# Editing a nanobody against an Actinomycetes helix-two turn-helix protein

The target was the integration host factor-like helix-two turn-helix domain-containing protein from an Actinomycetes bacterium.

Target sequence: MSPALLTELRHEIASLCRQIASGQRSFVSLISLSESSRTAAESYVYVVKALEAEPRIGKVRARRIMTDIGIAERCNIGSLTAHQVEQLKAALHS

Starting nanobody, numbered sequentially along the chain: QVQLVESGGGLVQSGDSLRLSCTASGRISDFGILGWYRQAPGKRRELVADIESSGRTYYADSVKGRFTISRDNTKDTVYLQMNSLKPEDTAVYYCNAFDGRSREDYWGKGTQVTVSS

The two are predicted to dock like this:
């Protein structure tokens, strides 16, 4: 992947996290996308970064949730299993 | 290492109240989240309630409106006030302290709560 493409991907990931932080998008909507519907940014963003961007979650809560489910710190959204997606949805509806 | 000691469990009747206490051997202000989990026979340990250092609280849907978590940093103690207890609340209740920076968990040994009809 070229340096220009990596730079573009990083900017798209940052934009995605800002959209979640502003309430424009939700973490639940992101993890609910089918694999074929995700952009590269939506697939490669770390679960922890997308989750901590939620206004009501933050860094400590995100890591609490991930630790309870057993999701690794460097797990990407695109690498979540269907079971992990359901566990995340359940944790966030509380 | 931090040690957590729960107290206040027991056998009560449906509708009764209990207050659980968890006293830490170290400063509870050092942890980002303090909480109560429970485990009924044959089930996985589940989050009941927790409280962040900011004071923000979370409750499982099954206990909302009935249970209240609180903390006293001067006594290094976290509390769970359990009102309107139901047989479904029967479980071993565990105190937890979580350091979000390191993702380290500290657990108490648990206190039994049994609610008879």
């Amino acid at each position: 992947m070229s340096p220009a493409l990596l730079t573009e991907l990083r900017h798209e990931i940052a934009s995605l996290c800002r959209q979640i932080a502003s309430g424009q998008r939700s973490f639940v909507s992101l993890i609910s996308l089918s694999e074929s519907s995700r952009t590269a940014a939506e697939s490669y963003v770390y679960v922890v970064k997308a989750l901590e961007a939620e206004p009501r979650i933050g860094k400590v809560r995100a890591r609490r949730i991930m630790t309870d489910i057993g999701i690794a710190e460097r797990c990407n959204i695109g690498s979540l299993t269907a079971h992990q997606v359901e566990q995340l949805k359940a944790a966030l509806h509380s | 290492q931090v040690q957590l000691v729960e107290s206040g469990g027991g056998l009560v009747q449906s509708g009764d109240s209990l207050r659980l206490s968890c006293t830490a051997s170290g400063r509870i202000s050092d942890f980002g989240i303090l909480g109560w989990y429970r485990q009924a026979p044959g089930k996985r340990r589940e989050l009941v309630a927790d409280i962040e250092s900011s004071g923000r609280t979370y409750y499982a849907d099954s206990v909302k409106g009935r249970f209240t978590i609180s903390r006293d940093n001067t006594k290094d103690t976290v509390y769970l006030q359990m009102n309107s207890l139901k047989p479904e609340d029967t479980a071993v209740y565990y105190c937890n302290a979580f350091d979000g920076r390191s993702r380290e968990d500290y657990w108490g040994k648990g206190t039994q709560v049994t609610v008879s009809s």

All structures and effects on binding were computed, not measured.

## Step 1: F98Y+D105I

The CDR3 pair F98Y+D105I scored far below the starting design. Binder Phe98 had rested against target Arg63, Arg64 and Thr67, while binder Asp105 had formed a salt bridge with Arg64. The variant could not be placed reliably, perhaps because isoleucine cannot balance that arginine's charge.

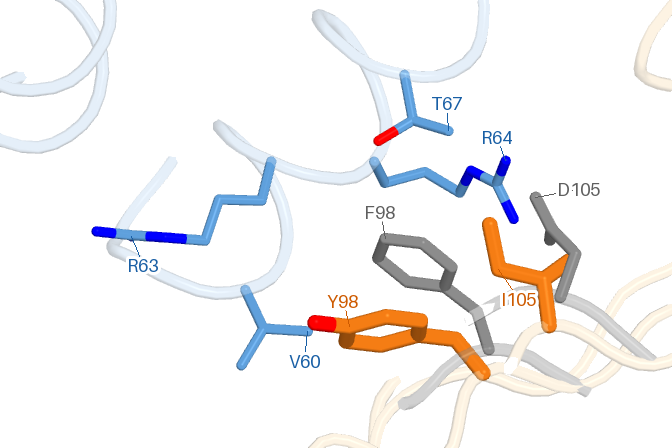
F98Y+D105I overlaid on the earlier pose, with old side chains gray, new ones orange, and target Val60, Arg63, Arg64 and Thr67 blue. Dashes in these pictures mark polar contacts in a single prediction; the text follows the consensus of the predictions, so the two can differ.

## Step 2: Y58N+D105L

Predicted affinity fell sharply with Y58N+D105L. Binder Tyr58 had only grazed target Arg61, so replacing the acidic Asp105 with a hydrophobic residue was the likelier cause. No dependable binding mode emerged, and the starting nanobody remained the working design.

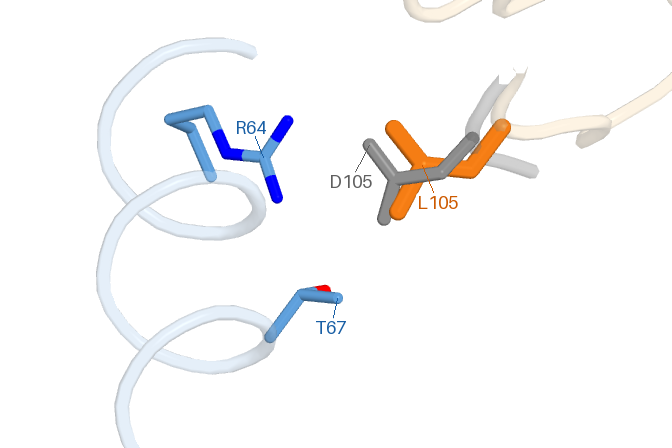
D105L overlaid on the earlier pose, beside target Arg64 and Thr67.

## Step 3: I33L+Y58N

I33L+Y58N ranked better and became the working design. In CDR1, Ile33 had touched target Val60, Arg61 and Arg64, whereas Leu33 leaned on Arg64. In CDR2, Asn58 met target Arg61 more closely than the tyrosine had, while framework Tyr37 stopped packing against target Asp68. These small shifts did not clearly explain the gain.

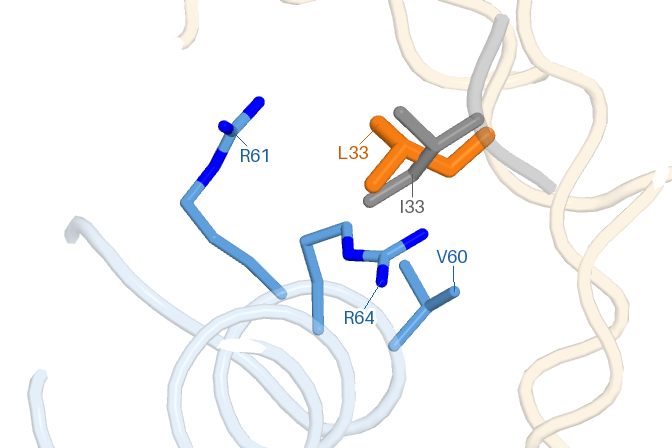
I33L beside target Val60, Arg61 and Arg64.

## Step 4: R56Q+R103W

R56Q+R103W was predicted to be advantageous, and both edits were carried forward. Binder Arg56 had hydrogen-bonded to the backbone of target Pro55, Arg56 and Ile57, but lay near the positively charged target Arg61. Gln56 made no lasting contact and may have relieved that repulsion.

Binder Trp103 gave up the arginine's salt bridge to target Glu73 and hydrogen bonds to Thr67 and the Ile71 backbone, lying instead against Val48, Arg63, Met66 and Glu73. The backbone of binder Gly100 gained a hydrogen bond to target Arg63. Neither edit could be credited alone.

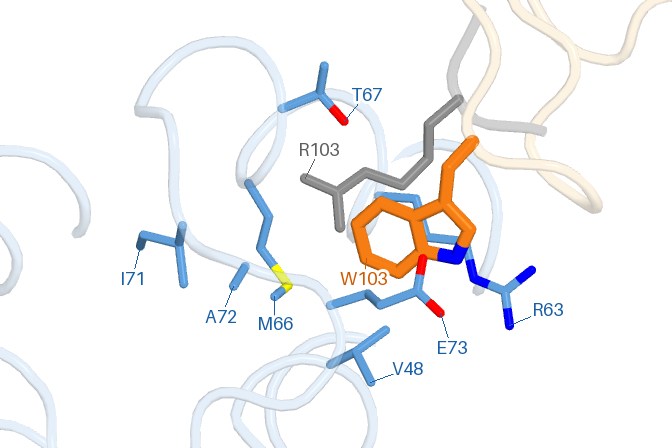
R103W among target Val48, Arg63, Met66, Thr67, Ile71 and Glu73.

## Step 5: L33Y+W103Y

With L33Y+W103Y, the nanobody ranked far worse than the working design. Binder Tyr33 touched target Val60 and Arg64, as the leucine now did, but Tyr103 missed target Val48 and Met66. Hydrogen bonds from binder Tyr37 to target Arg64 and binder Gly100 to target Arg63 also vanished, suggesting a wider disturbance.

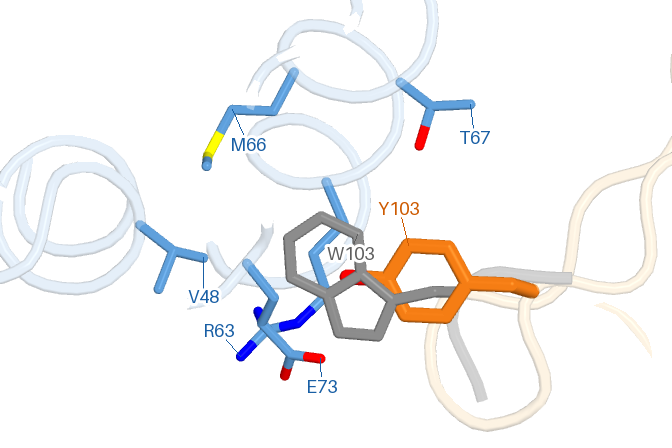
W103Y near target Val48, Arg63, Met66 and Glu73.

## Step 6: N58Q+F98I

N58Q+F98I was predicted to be very damaging. Binder Asn58 had only skimmed target Arg61 in the working design, which pointed to Phe98 as the greater loss. A branched isoleucine may substitute poorly for a flat ring against target Arg63 and Arg64, although the variant's placement was too uncertain to tell.

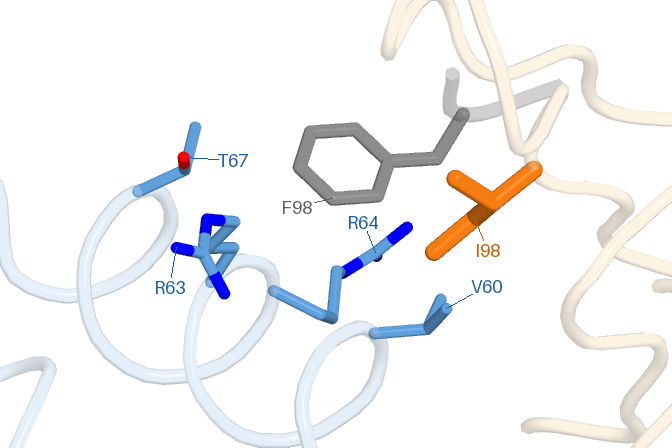
F98I beside target Val60, Arg63, Arg64 and Thr67.

## Step 7: G100W+R101W

The two tryptophans of G100W+R101W scored far below the working design. Binder Trp100 lay against target Lys59, Val60 and Arg63 but lacked the glycine's backbone hydrogen bond. Binder Arg101 had brushed target Arg63, and Trp101 found no stable partner. The added bulk may have strained CDR3.

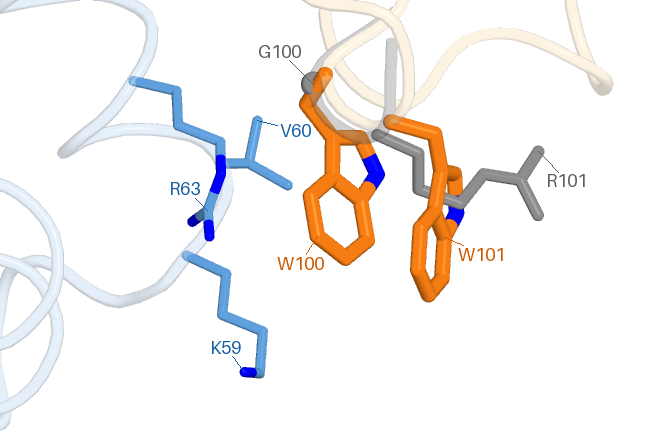
G100W+R101W with target Lys59, Val60 and Arg63.

## Step 8: N96F+F98I

N96F+F98I sent predicted affinity steeply down. Binder Asn96 had hydrogen-bonded to target Arg64, which a phenylalanine side chain cannot do, and the second edit again removed the ring beside that arginine. Either loss could have contributed, and no trustworthy complex was obtained.

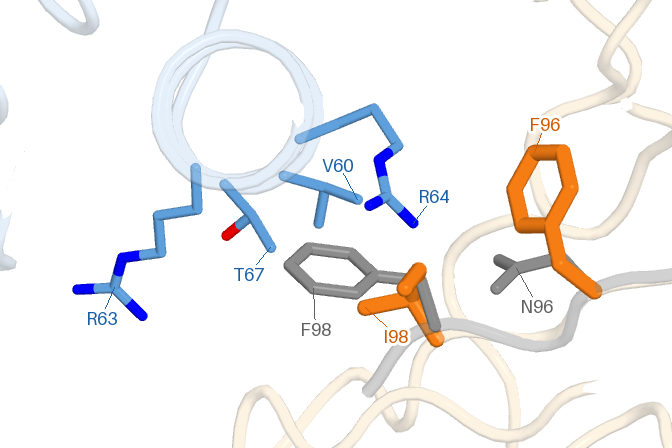
N96F+F98I overlaid on the earlier pose, near target Arg63, Arg64 and Thr67.

## Step 9: D50E+G100S

D50E+G100S ranked far worse. Binder Glu50 preserved the salt bridge to target Arg61, and Ser100 kept the backbone hydrogen bond to target Arg63 while adding packing there. The contacts did not explain the drop, although the longer acid may have fitted awkwardly.

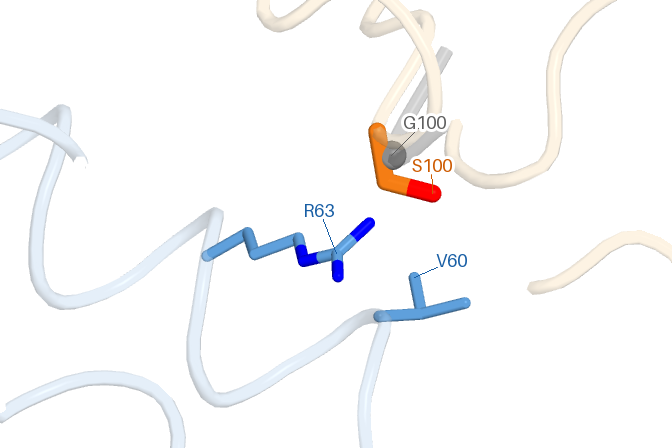
G100S beside target Val60 and Arg63.

## Step 10: W103N+D105E

W103N+D105E was predicted to be very harmful. Binder Glu105 still paired with target Arg64, and binder Glu52 gained packing against target Arg61. However, Asn103 hardly reached target Arg63 and Glu73, and binder Gly100 lost its hydrogen bond. Asparagine was probably too short to cover the tryptophan's patch.

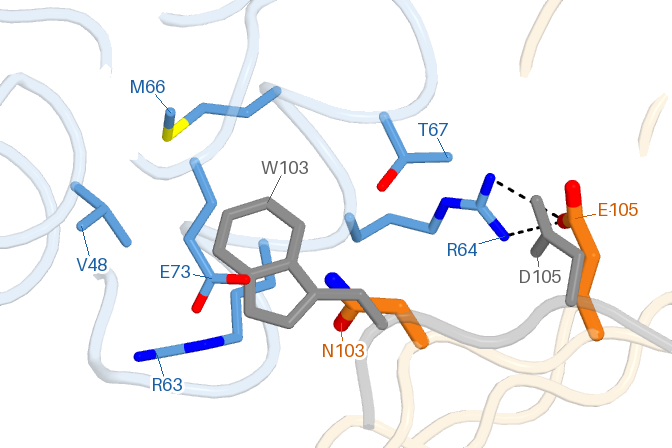
W103N+D105E among target Val48, Arg63, Arg64, Met66 and Glu73.

## Step 11: N58Y+W103R

Restoring two starting residues, N58Y+W103R, scored below the working design. Binder position 58 stayed marginal. Arg103 recovered its polar links to target Thr67, Ile71 and Glu73, but packing against Val48 and Arg63 disappeared, as did binder Gly100's hydrogen bond. In this loop setting, the exchange may have cost more than it returned.

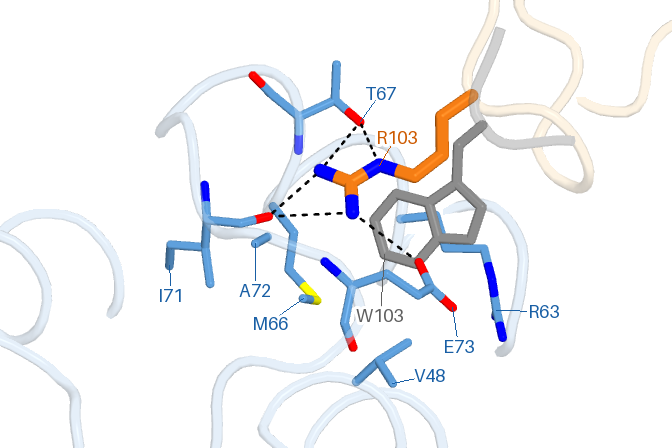
W103R among target Val48, Arg63, Met66, Thr67, Ile71 and Glu73.

## Step 12: L33I+D50T+D105E

Predicted affinity fell heavily after L33I+D50T+D105E, and the binding mode became uncertain. Two edits were conservative, at binder positions that had contacted target Arg64. Thr50, by contrast, removed the charge that had paired with target Arg61, making it a plausible but unproven cause.

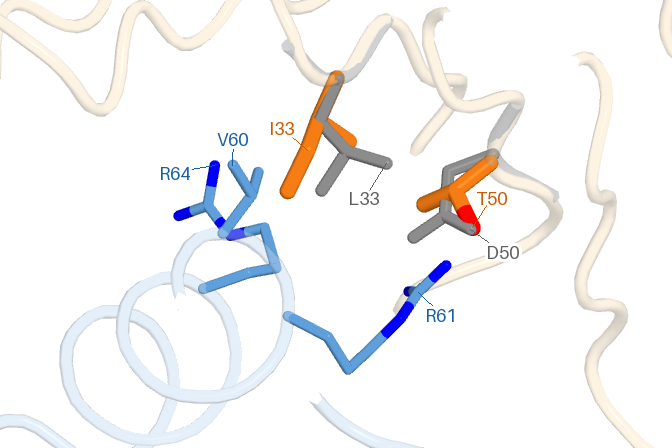
L33I+D50T overlaid on the earlier pose, near target Val60, Arg61 and Arg64.

## Step 13: G32P+F98D+G100N

G32P+F98D+G100N ranked far worse and gave no reliable arrangement. Binder Gly32 had grazed target Val60, and Gly100 had bonded to target Arg63. Replacing both glycines may have restricted the loops, while Asp98 offered the nearby target arginines a negative charge but little packing surface.

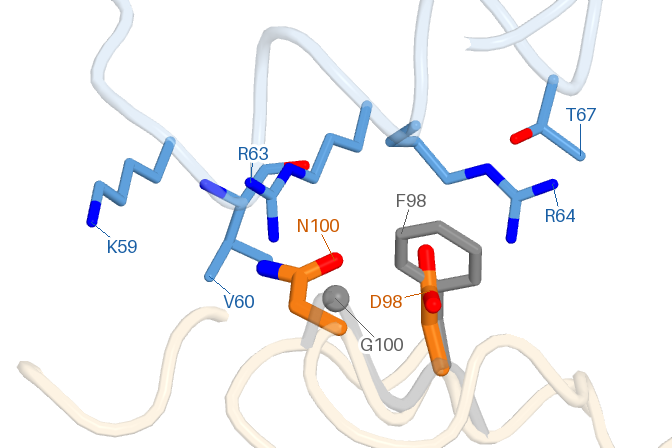
F98D+G100N overlaid on the earlier pose, near target Lys59, Val60, Arg63 and Arg64.

## Step 14: F98Q+D105Y

F98Q+D105Y was predicted to be severely damaging. Target Arg64 had been met by both the ring of binder Phe98 and the charge of binder Asp105. Removing them together probably explained why the nanobody found no convincing position.

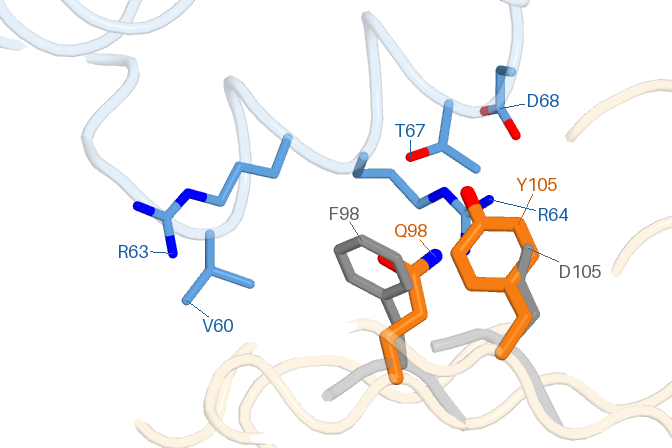
F98Q+D105Y overlaid on the earlier pose, near target Arg63, Arg64, Thr67 and Asp68.

## Step 15: F98Y+R101D

F98Y+R101D was predicted to be tolerated, ranking about level with the working design, and was not kept. Binder Tyr98 retained the ring's packing and added hydrogen bonds to target Thr67 and the Arg63 backbone. Binder position 101 remained peripheral, and Leu33 lost touch with target Val60. This tolerance suggested that D105I had driven the loss in step 1.

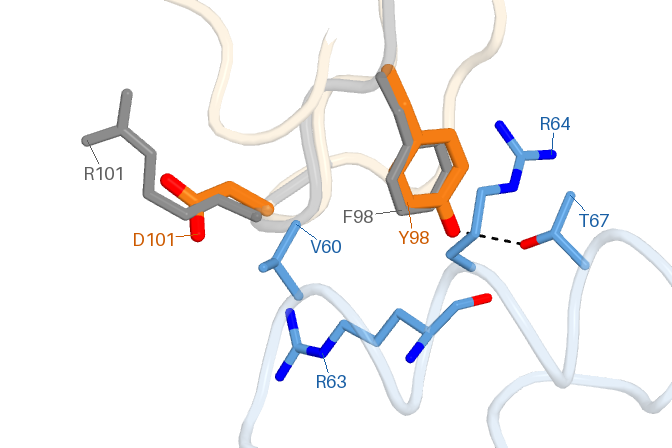
F98Y+R101D with target Val60, Arg63, Arg64 and Thr67.

## Step 16: D50K+F98S+W103M

D50K+F98S+W103M scored far below the working design, with no credible pose. Binder Lys50 put a positive charge where aspartate had paired with target Arg61, probably causing repulsion. The other edits removed two aromatic side chains that had lain against target Arg63, so the blame could not be divided.

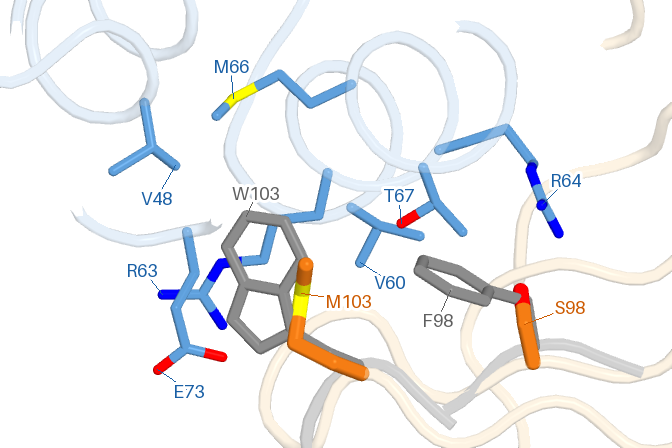
F98S+W103M overlaid on the earlier pose, near target Val48, Arg63, Arg64 and Met66.

## Step 17: L33V+F98N+R101I

L33V+F98N+R101I was predicted to be strongly harmful, and its contacts could not be assigned. Binder Leu33 and Phe98 had both touched target Arg64, so shrinking them may have left it poorly covered. Binder Arg101 had had little contact to lose.

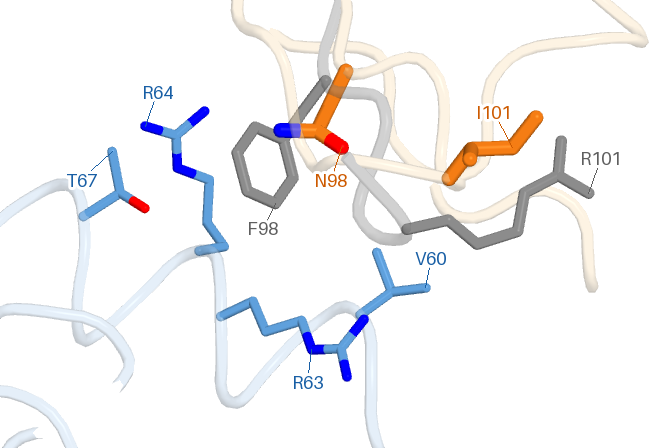
F98N+R101I overlaid on the earlier pose, near target Val60, Arg63, Arg64 and Thr67.

## Step 18: G100S+S102R+W103R

Predicted affinity rose sharply with G100S+S102R+W103R, which became the working design. Binder Ser100 traded the backbone hydrogen bond for packing against target Val60 and Arg63. Binder Arg103 lay along target Arg63 and Met66, hydrogen-bonded to Thr67 and the backbones of Met66 and Ile71, and formed a salt bridge with Glu73.

Binder position 102 had no stable partner before or after. Binder Leu33 left target Val60, and Tyr37 lost hydrogen bonds to target Arg64 and Asp68. Since G100S and W103R had each appeared in losing variants, the gain may have depended on the three neighbors shaping CDR3 together.

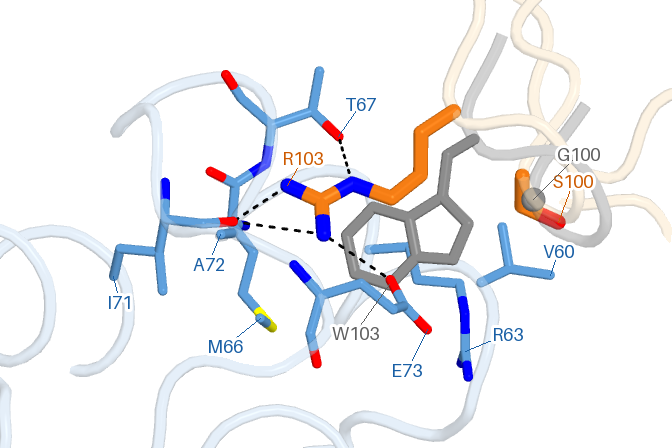
G100S+W103R among target Val60, Arg63, Met66, Thr67, Ile71 and Glu73.

## Step 19: G32T+R101S

G32T+R101S ranked worse and was discarded. Binder Thr32 pressed against target Val60, which the glycine had only grazed. Binder Leu33 regained that same partner, and Asn96 gained a hydrogen bond to target Arg64. Binder position 101 had no lasting contact either way, so the contacts left the decline unexplained.

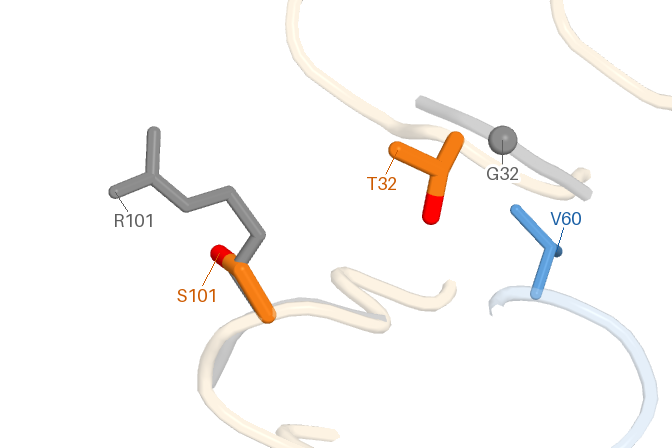
G32T+R101S with target Val60.

## What this target wants from a binder

The best design came from step 18 and ranked far better than the start, with a confidently predicted interface. It carried I33L+R56Q+Y58N+G100S+S102R, position 103 having returned to arginine.

Final sequence: QVQLVESGGGLVQSGDSLRLSCTASGRISDFGLLGWYRQAPGKRRELVADIESSGQTNYADSVKGRFTISRDNTKDTVYLQMNSLKPEDTAVYYCNAFDSRRREDYWGKGTQVTVSS

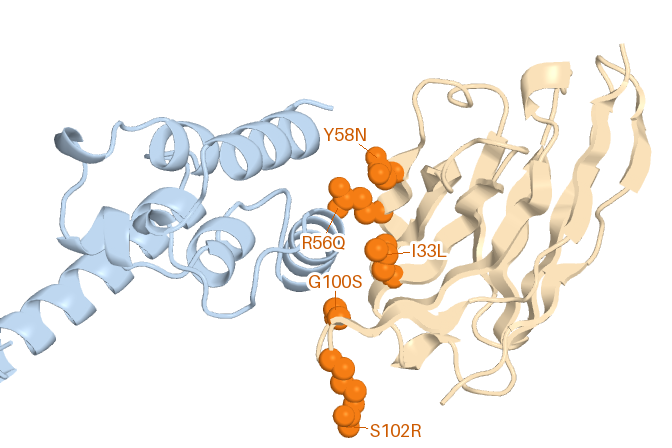
The final complex, with the target pale blue, the binder pale orange and side chains that differ from the start as orange spheres.

The predictions favored acidic partners for the target's arginines: binder Asp50 and Glu52 for Arg61, and binder Asp105 for Arg64. They also favored an aromatic ring at binder position 98, phenylalanine or tyrosine, against target Arg63, Arg64 and Thr67, with binder Leu33 alongside Arg64.

Binder position 103 suited a side chain with reach. Tryptophan offered broad packing, but the best combination used arginine to engage target Met66, Thr67, Ile71 and Glu73, accompanied in the binder by a small Ser100 and by Arg102.

The predictions argued against replacing binder Asp50 or Asp105, even with glutamate, losing the ring at 98, putting a bulky residue at 100 or a short one at 103. Each warning was inferred from combined edits, and extra contacts alone did not ensure higher predicted affinity.